# A minibinder against a DUF1840 domain-containing protein

A proline sits within a helix of our target, a DUF1840 domain-containing protein, and offers its ring as a small nonpolar surface. Around it lie charged and polar helix residues and strands bearing hydrophobic side chains. Facing this site is a helical minibinder of 91 residues.

Here is the target: MLYKFKSRATSDLIMLEPVGRRVLQIVGKAPDDAHGIITVEQIPAAIAALQKAVDEEEAGQAAPGDQAADGTAEEPREPSERIWLRQRVAPFIDMLQTSVAQGREVTW

And here is the starting binder: GLLRKVKRSRRAYRKLKKIFLKLKAKHPYAPEMMNIQGQIVLNLNILNAFVSKIENEGVTPEEEKEILEILETKRRTHASLVAQIIELFFN

Co-folded model of the target and the binder:
């Protein structure tokens, strides 16, 4: 299943279900509902929740788990292969910011 | 057929990713870089899922119609991303 997020302020944003479910969980919406809304009044809290989740993931990396501190088992990855939450949610945050600036809600 | 069209779109996004990452590496950070990279990643994830579904499961006529419509949208998104990259890095 694909999630299609819509706003009158932006183009549609399409996500695969696993990514969309993660995003909805972060902003406190029910990911199992086929349709939903983030109202204009809810957008600031949604952005804050996404930014907090990004900060928490990056803080976990900043204090790396020493269980695999051997480093030799973790090959250098191409920068293009590192897909962090920040990159995954950046287009959605942009949609939310543009939408609140124009007084428009986001739906799916 | 359908698989070739999906793979063509995926190849276009893979080339765009390579170009973008080279440009990103040569420039100071800008917030627009994360949005562009995120859109490339999201589109590649979808195109990879389509390739896997077609190759391993097959598609109904209804699913094929939906995939073709999404490919058209992704062609337009690709053109928009090219324009955004030009604006960000060359202006």
């Amino acid at each position: 299943m694909l999630y299609k997020f819509k706003s009158r302020a932006t183009s549609d944003l399409i996500m695969l279900e696993p990514v969309g479910r993660r995003v909805l969980q972060i902003v406190g919406k029910a990911p199992d509902d086929a349709h939903g809304i983030i109202t204009v009044e809810q957008i600031p809290a949604a952005i804050a929740a996404l930014q907090k989740a990004v900060d928490e993931e990056e803080a976990g990396q900043a204090a790396p788990g020493d269980q695999a501190a051997d480093g030799t088992a973790e090959e250098p990855r191409e920068p293009s292969e590192r897909i962090w939450l920040r990159q995954r949610v950046a287009p959605f945050i942009d949609m939310l910011q543009t939408s609140v600036a124009q007084g428009r809600e986001v739906t799916w | 057929g359908l698989l070739r069209k999906v793979k063509r779109s995926r190849r276009a996004y893979r080339k765009l990713k390579k170009i973008f990452l080279k440009l990103k590496a040569k420039h100071p950070y800008a917030p627009e870089m994360m949005n562009i990279q995120g859109q490339i990643v999201l589109n590649l994830n979808i195109l990879n899922a389509f390739v896997s579904k077609i190759e391993n499961e097959g598609v109904t006529p209804e699913e094929e119609k939906e995939i073709l419509e999404i490919l058209e949208t992704k062609r337009r998104t690709h053109a928009s991303l090219v324009a955004q990259i030009i604006e960000l890095f060359f202006n």

Every structure we discuss is computed, and every change in binding is a model's judgment of the interface, with nothing measured. We compare each mutant with the working design, meaning the best one so far.

## Around the target's helix

At the outset, the binder's second helix lies against the proline, target P91, and reaches across to target I14 and L16. We begin with M34K, and predicted affinity is lower. The binder's methionine rests against target R86 and Q87, whereas with lysine the model cannot place the binder reliably. A positive charge beside an arginine is a plausible cause. We keep the starting design.

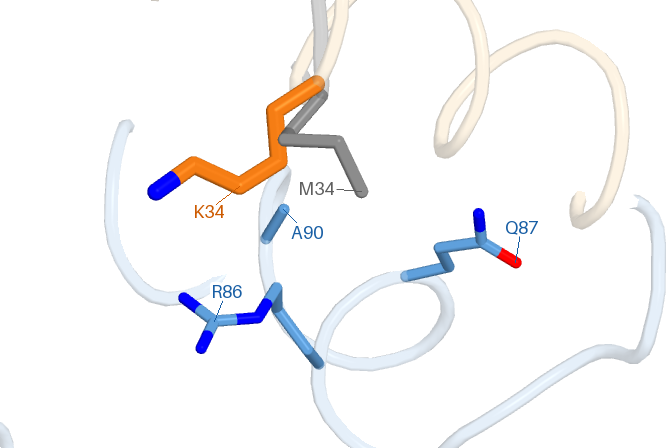
M34K is shown with target R86, Q87 and A90, with the old side chain gray, the new one orange and target residues blue. Dashes in these pictures mark polar contacts in a single prediction; the description keeps to bonds found in a majority of the models.

E66Y, over on the binder's third helix, also lowers predicted affinity. The glutamate has no consistent partner in the starting design, and the tyrosine mutant has no trustworthy docking position, so the contacts leave this result unexplained.

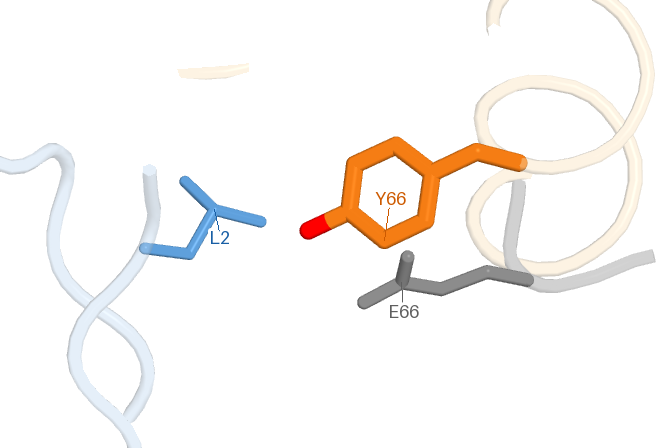
E66Y appears beside target L2.

Back on the second helix, Q39E gives a lower predicted affinity. The binder's glutamine lies against target P91, and with glutamate the arrangement of the complex becomes uncertain. The two side chains have nearly the same shape, which suggests that the cost comes from holding a charge against a nonpolar ring.

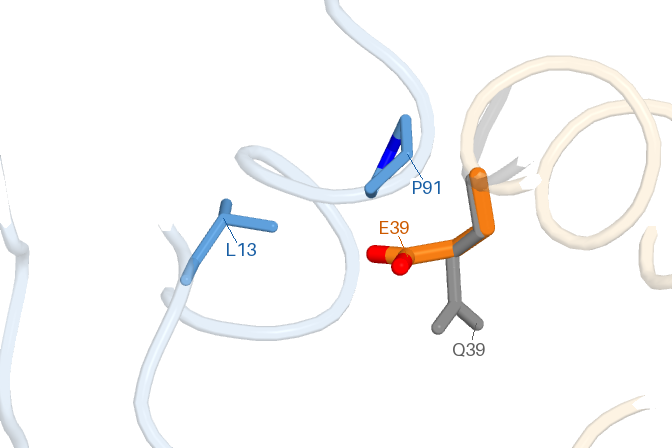
Q39E is laid onto the earlier design's pose, with target L13 and P91.

With N35Y, predicted affinity is higher. The asparagine, on the binder's second helix, touches only target D94, while tyrosine keeps that contact and also reaches P91. Aromatic rings often sit favorably against proline, and that may be the benefit here. This mutant becomes the working design.

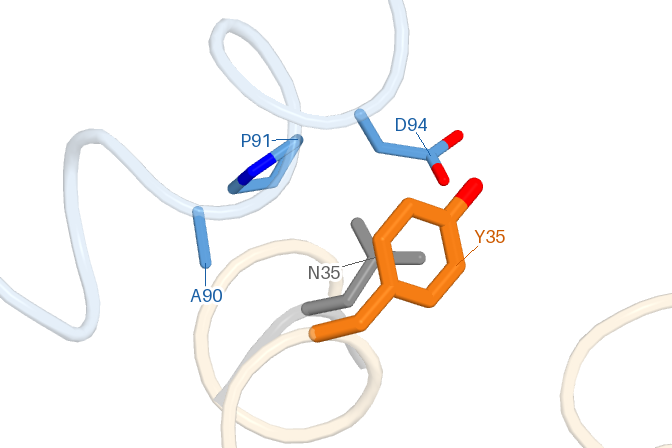
N35Y is drawn with target A90, P91 and D94.

## Along the binder's second helix

Now take L42F+F50P, for which predicted affinity is much lower. Binder L42 normally meets target P91, and binder F50 meets target M1 and L2, but the double mutant yields no dependable complex. Phenylalanine may crowd the space that leucine fills, and proline, lacking a backbone amide hydrogen, may disrupt the helix. We cannot divide the blame, and we keep neither substitution.

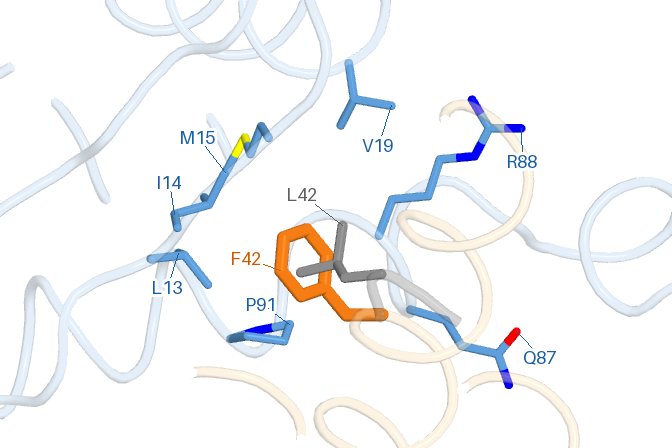
L42F is shown among target L13, I14, M15, V19, Q87, R88 and P91.

I46V makes predicted affinity much higher. The binder's isoleucine touches the target strand at I14, M15 and L16, while valine in this mutant touches only L16. Valine is similarly branched and hydrophobic but one carbon smaller, so perhaps it lets the helix settle more comfortably. The contacts alone do not explain so large a gain. We carry V46 forward.

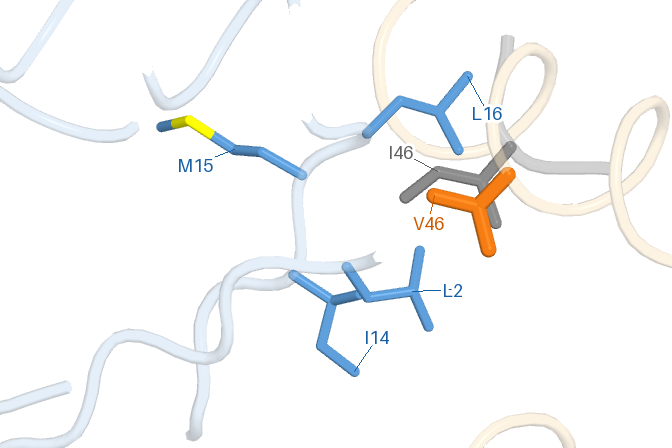
I46V faces target L2, I14, M15 and L16.

Next comes M34D, and predicted affinity is again much higher. Aspartate keeps methionine's contacts with target R86 and Q87 and adds a hydrogen bond to Q87, while binder Y35 now also reaches target A90. Recall that lysine here is long and positive, whereas aspartate is short and negative. Size, charge or the new bond could each contribute, and this mutant cannot separate them. D34 joins the working design.

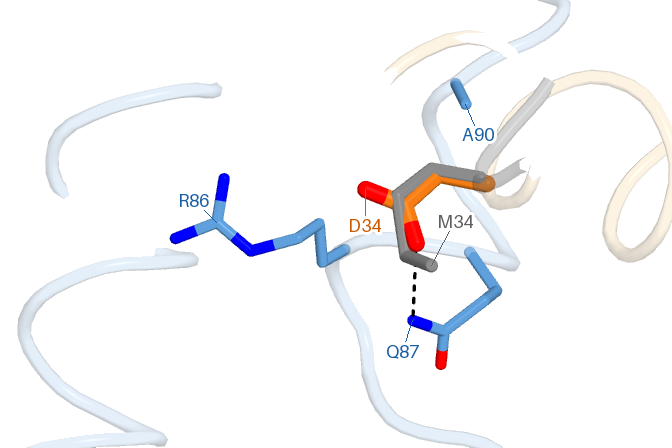
M34D is seen with target R86, Q87 and A90.

## The rim of the interface and the outer surface

A12K leaves predicted affinity about the same. This position is on the binder's first helix, where neither alanine nor lysine keeps any contact with the target. We retain alanine.

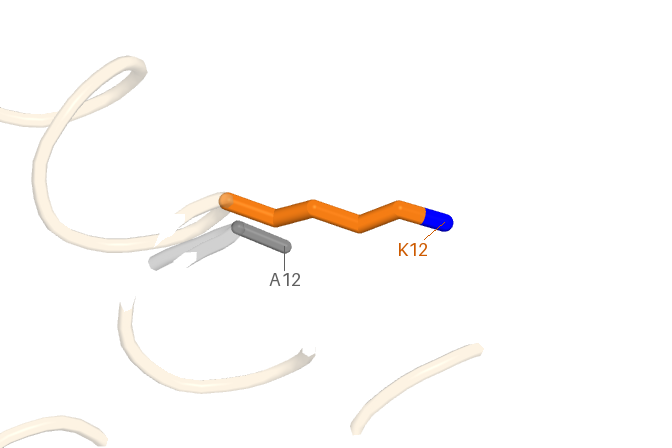
A12K is shown with no target residue near enough to draw.

For I70D, on the binder's third helix, predicted affinity is essentially unchanged. Aspartate touches target I14, as isoleucine does. Elsewhere, binder A49 loses its contact with target L16, and binder E66 loses the salt bridge it makes with target K4 in the working design. Those contacts appear dispensable here, but with nothing gained we keep I70.

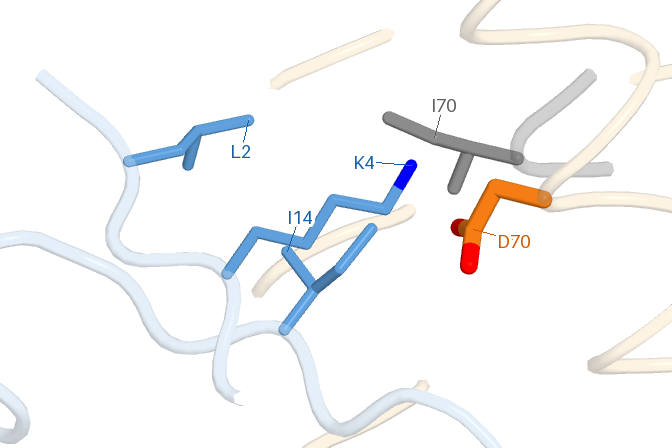
Binder substitution I70D appears with target L2, K4 and I14.

M33Q makes no real difference to predicted affinity. Although it is next to binder D34 on the second helix, neither methionine nor glutamine engages the target consistently. Neighbors in a helix point about a hundred degrees apart, so their roles can differ sharply. M33 stays.

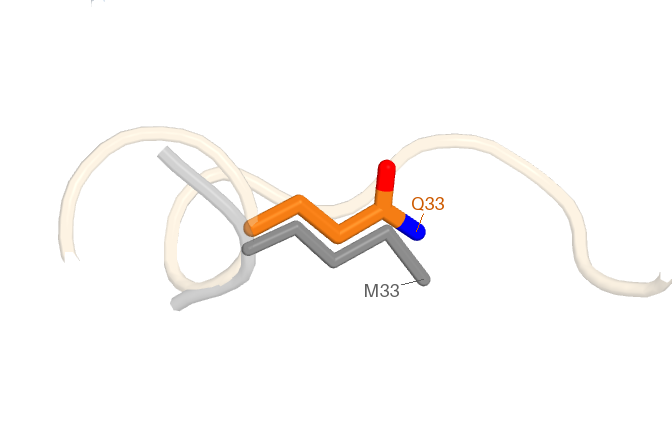
M33Q is drawn without target residues, as none lies close enough.

With N48E, predicted affinity holds level. The asparagine, further along the same binder helix, only grazes target T72 and E74, and glutamate has no lasting contact. There seems to be little to lose here, and we stay with N48.

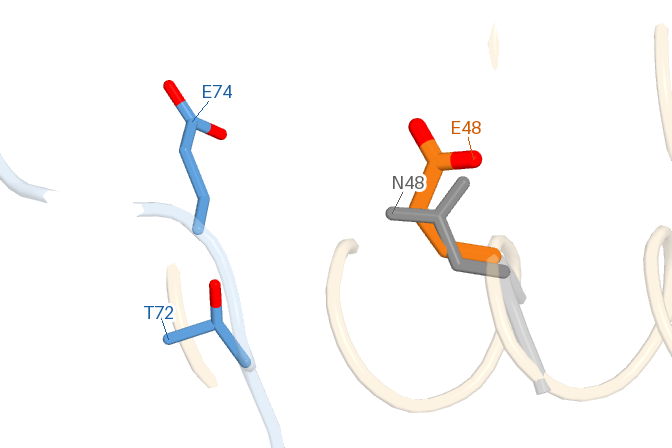
N48E is shown near target T72 and E74.

E66D likewise gives about the same predicted affinity. The binder's glutamate lies against target K4 and forms a salt bridge with it, while the shorter aspartate loses both interactions. Again the bridge looks optional, so its loss is unlikely to explain the earlier tyrosine result. We keep E66.

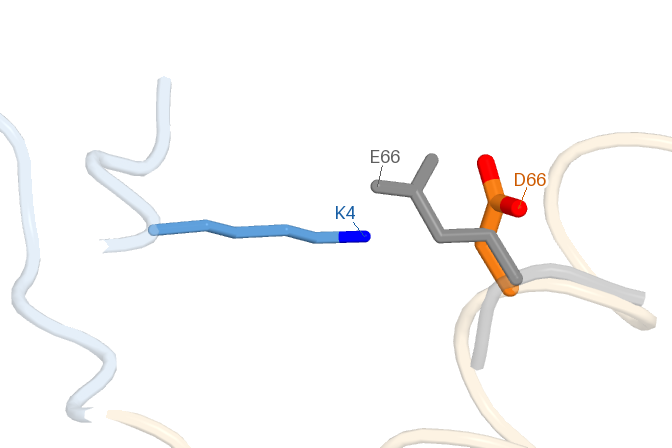
E66D is pictured with target K4.

## Where charged and nonpolar surfaces meet

The pair N45E+T73L has a higher predicted affinity. On the binder's second helix, N45 touches target L16 and hydrogen-bonds to the target's D70. Glutamate keeps the L16 contact and trades that bond for a salt bridge with target R88. On the third helix, binder T73 has no regular partner, while leucine lies against target D12 and I14, and binder I70 lets go of I14. Either the charge pairing or the new packing could help, and we carry both substitutions forward.

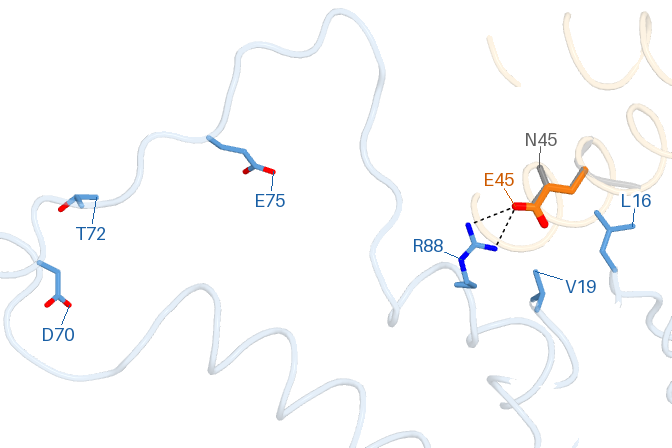
N45E is shown with target L16, V19, D70, T72, E75 and R88.

Now D34A, which leaves predicted affinity about where it is. Alanine still touches target R86 and Q87 but loses the hydrogen bond, and binder Q37 slips away from target I83. So neither that bond nor the negative charge seems essential at this stage. A better inference from methionine, lysine, aspartate and alanine together is that this position prefers a short side chain. D34 remains.

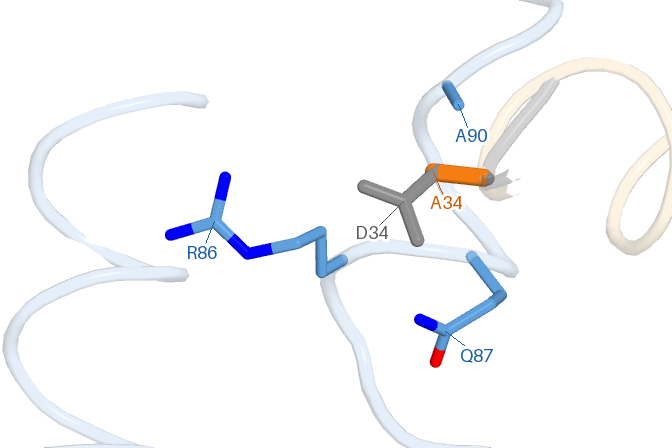
D34A sits beside target R86, Q87 and A90.

After L73K, predicted affinity is much the same. Leucine's packing on target D12 and I14 gives way to a salt bridge with D12, and binder I70 regains I14. The lysine also comes near the positive charge of target K6, so gains and costs may cancel. We keep leucine.

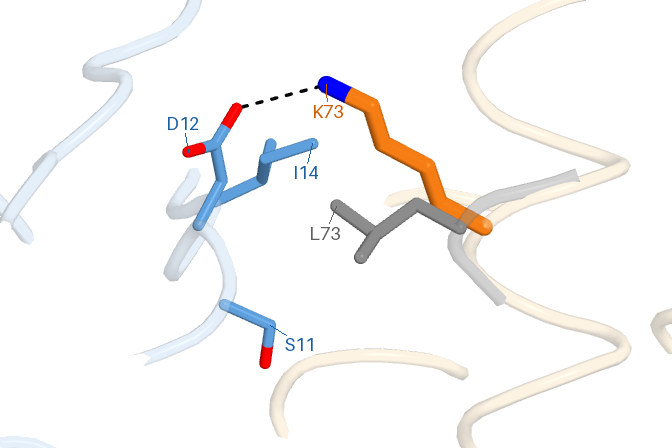
L73K is drawn with target S11, D12 and I14.

A12K, tried on the present working design, again brings no appreciable change in predicted affinity. Both side chains on the binder's first helix remain out of touch with the target, and alanine stays.

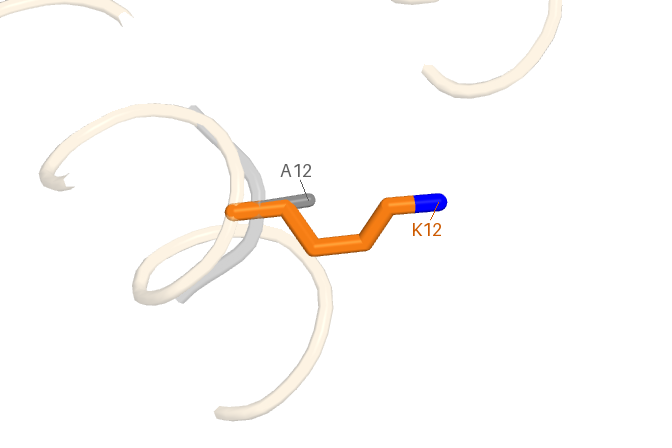
A12K appears with no target residue in drawing range.

With L73Q, we see a similar predicted affinity to the working design's. Glutamine replaces leucine's packing with a hydrogen bond to the backbone of target D12, and binder I70 returns to target I14. This tolerance hints that E45 matters to the earlier paired gain, although no mutant isolates it. L73 is retained.

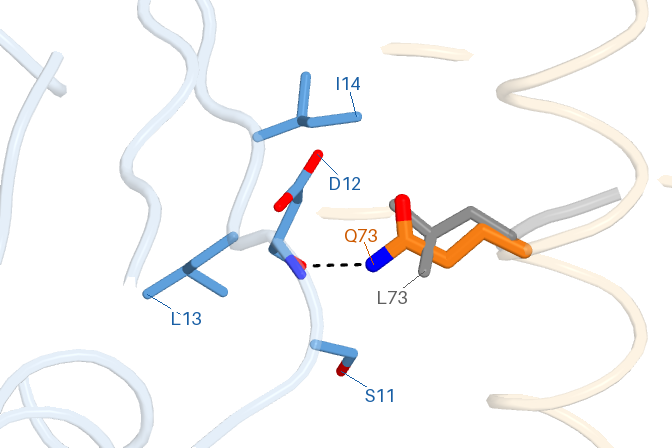
L73Q is shown with target S11, D12, L13 and I14.

## The whole interface

The best design overall carries M34D+N35Y+N45E+I46V+T73L. Its predicted affinity is much higher than the starting binder's, and its interface is modelled with confidence.

Its sequence is: GLLRKVKRSRRAYRKLKKIFLKLKAKHPYAPEMDYIQGQIVLNLEVLNAFVSKIENEGVTPEEEKEILEILELKRRTHASLVAQIIELFFN

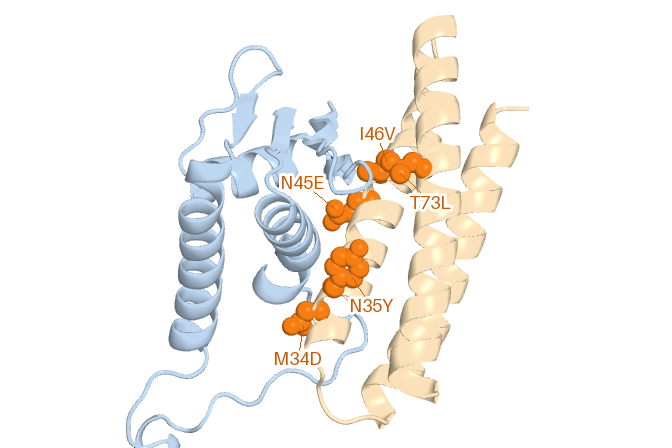
The final complex shows the target in pale blue and the binder in pale orange, with side chains that differ from the start as orange spheres.

So what does this target want? The predictions favor an interface carried by the binder's second helix. Against the target's helix, they favor a short side chain at binder position 34, beside target R86 and Q87, with tyrosine at 35 and neutral glutamine at 39 meeting target P91. Against the strand around target L16, they prefer valine to isoleucine at binder position 46.

They also favor glutamate at binder position 45, opposite target R88, when introduced together with leucine at 73, though lysine or glutamine at 73 then serves about as well. Binder positions 12, 33, 48 and 70 tolerate the substitutions tried.

The predictions argue against lysine at binder position 34, glutamate at 39, tyrosine at 66 and, most strongly, L42F+F50P. The favored design keeps L42 against target M15 and P91 and F50 against target L2, along an unbroken helix.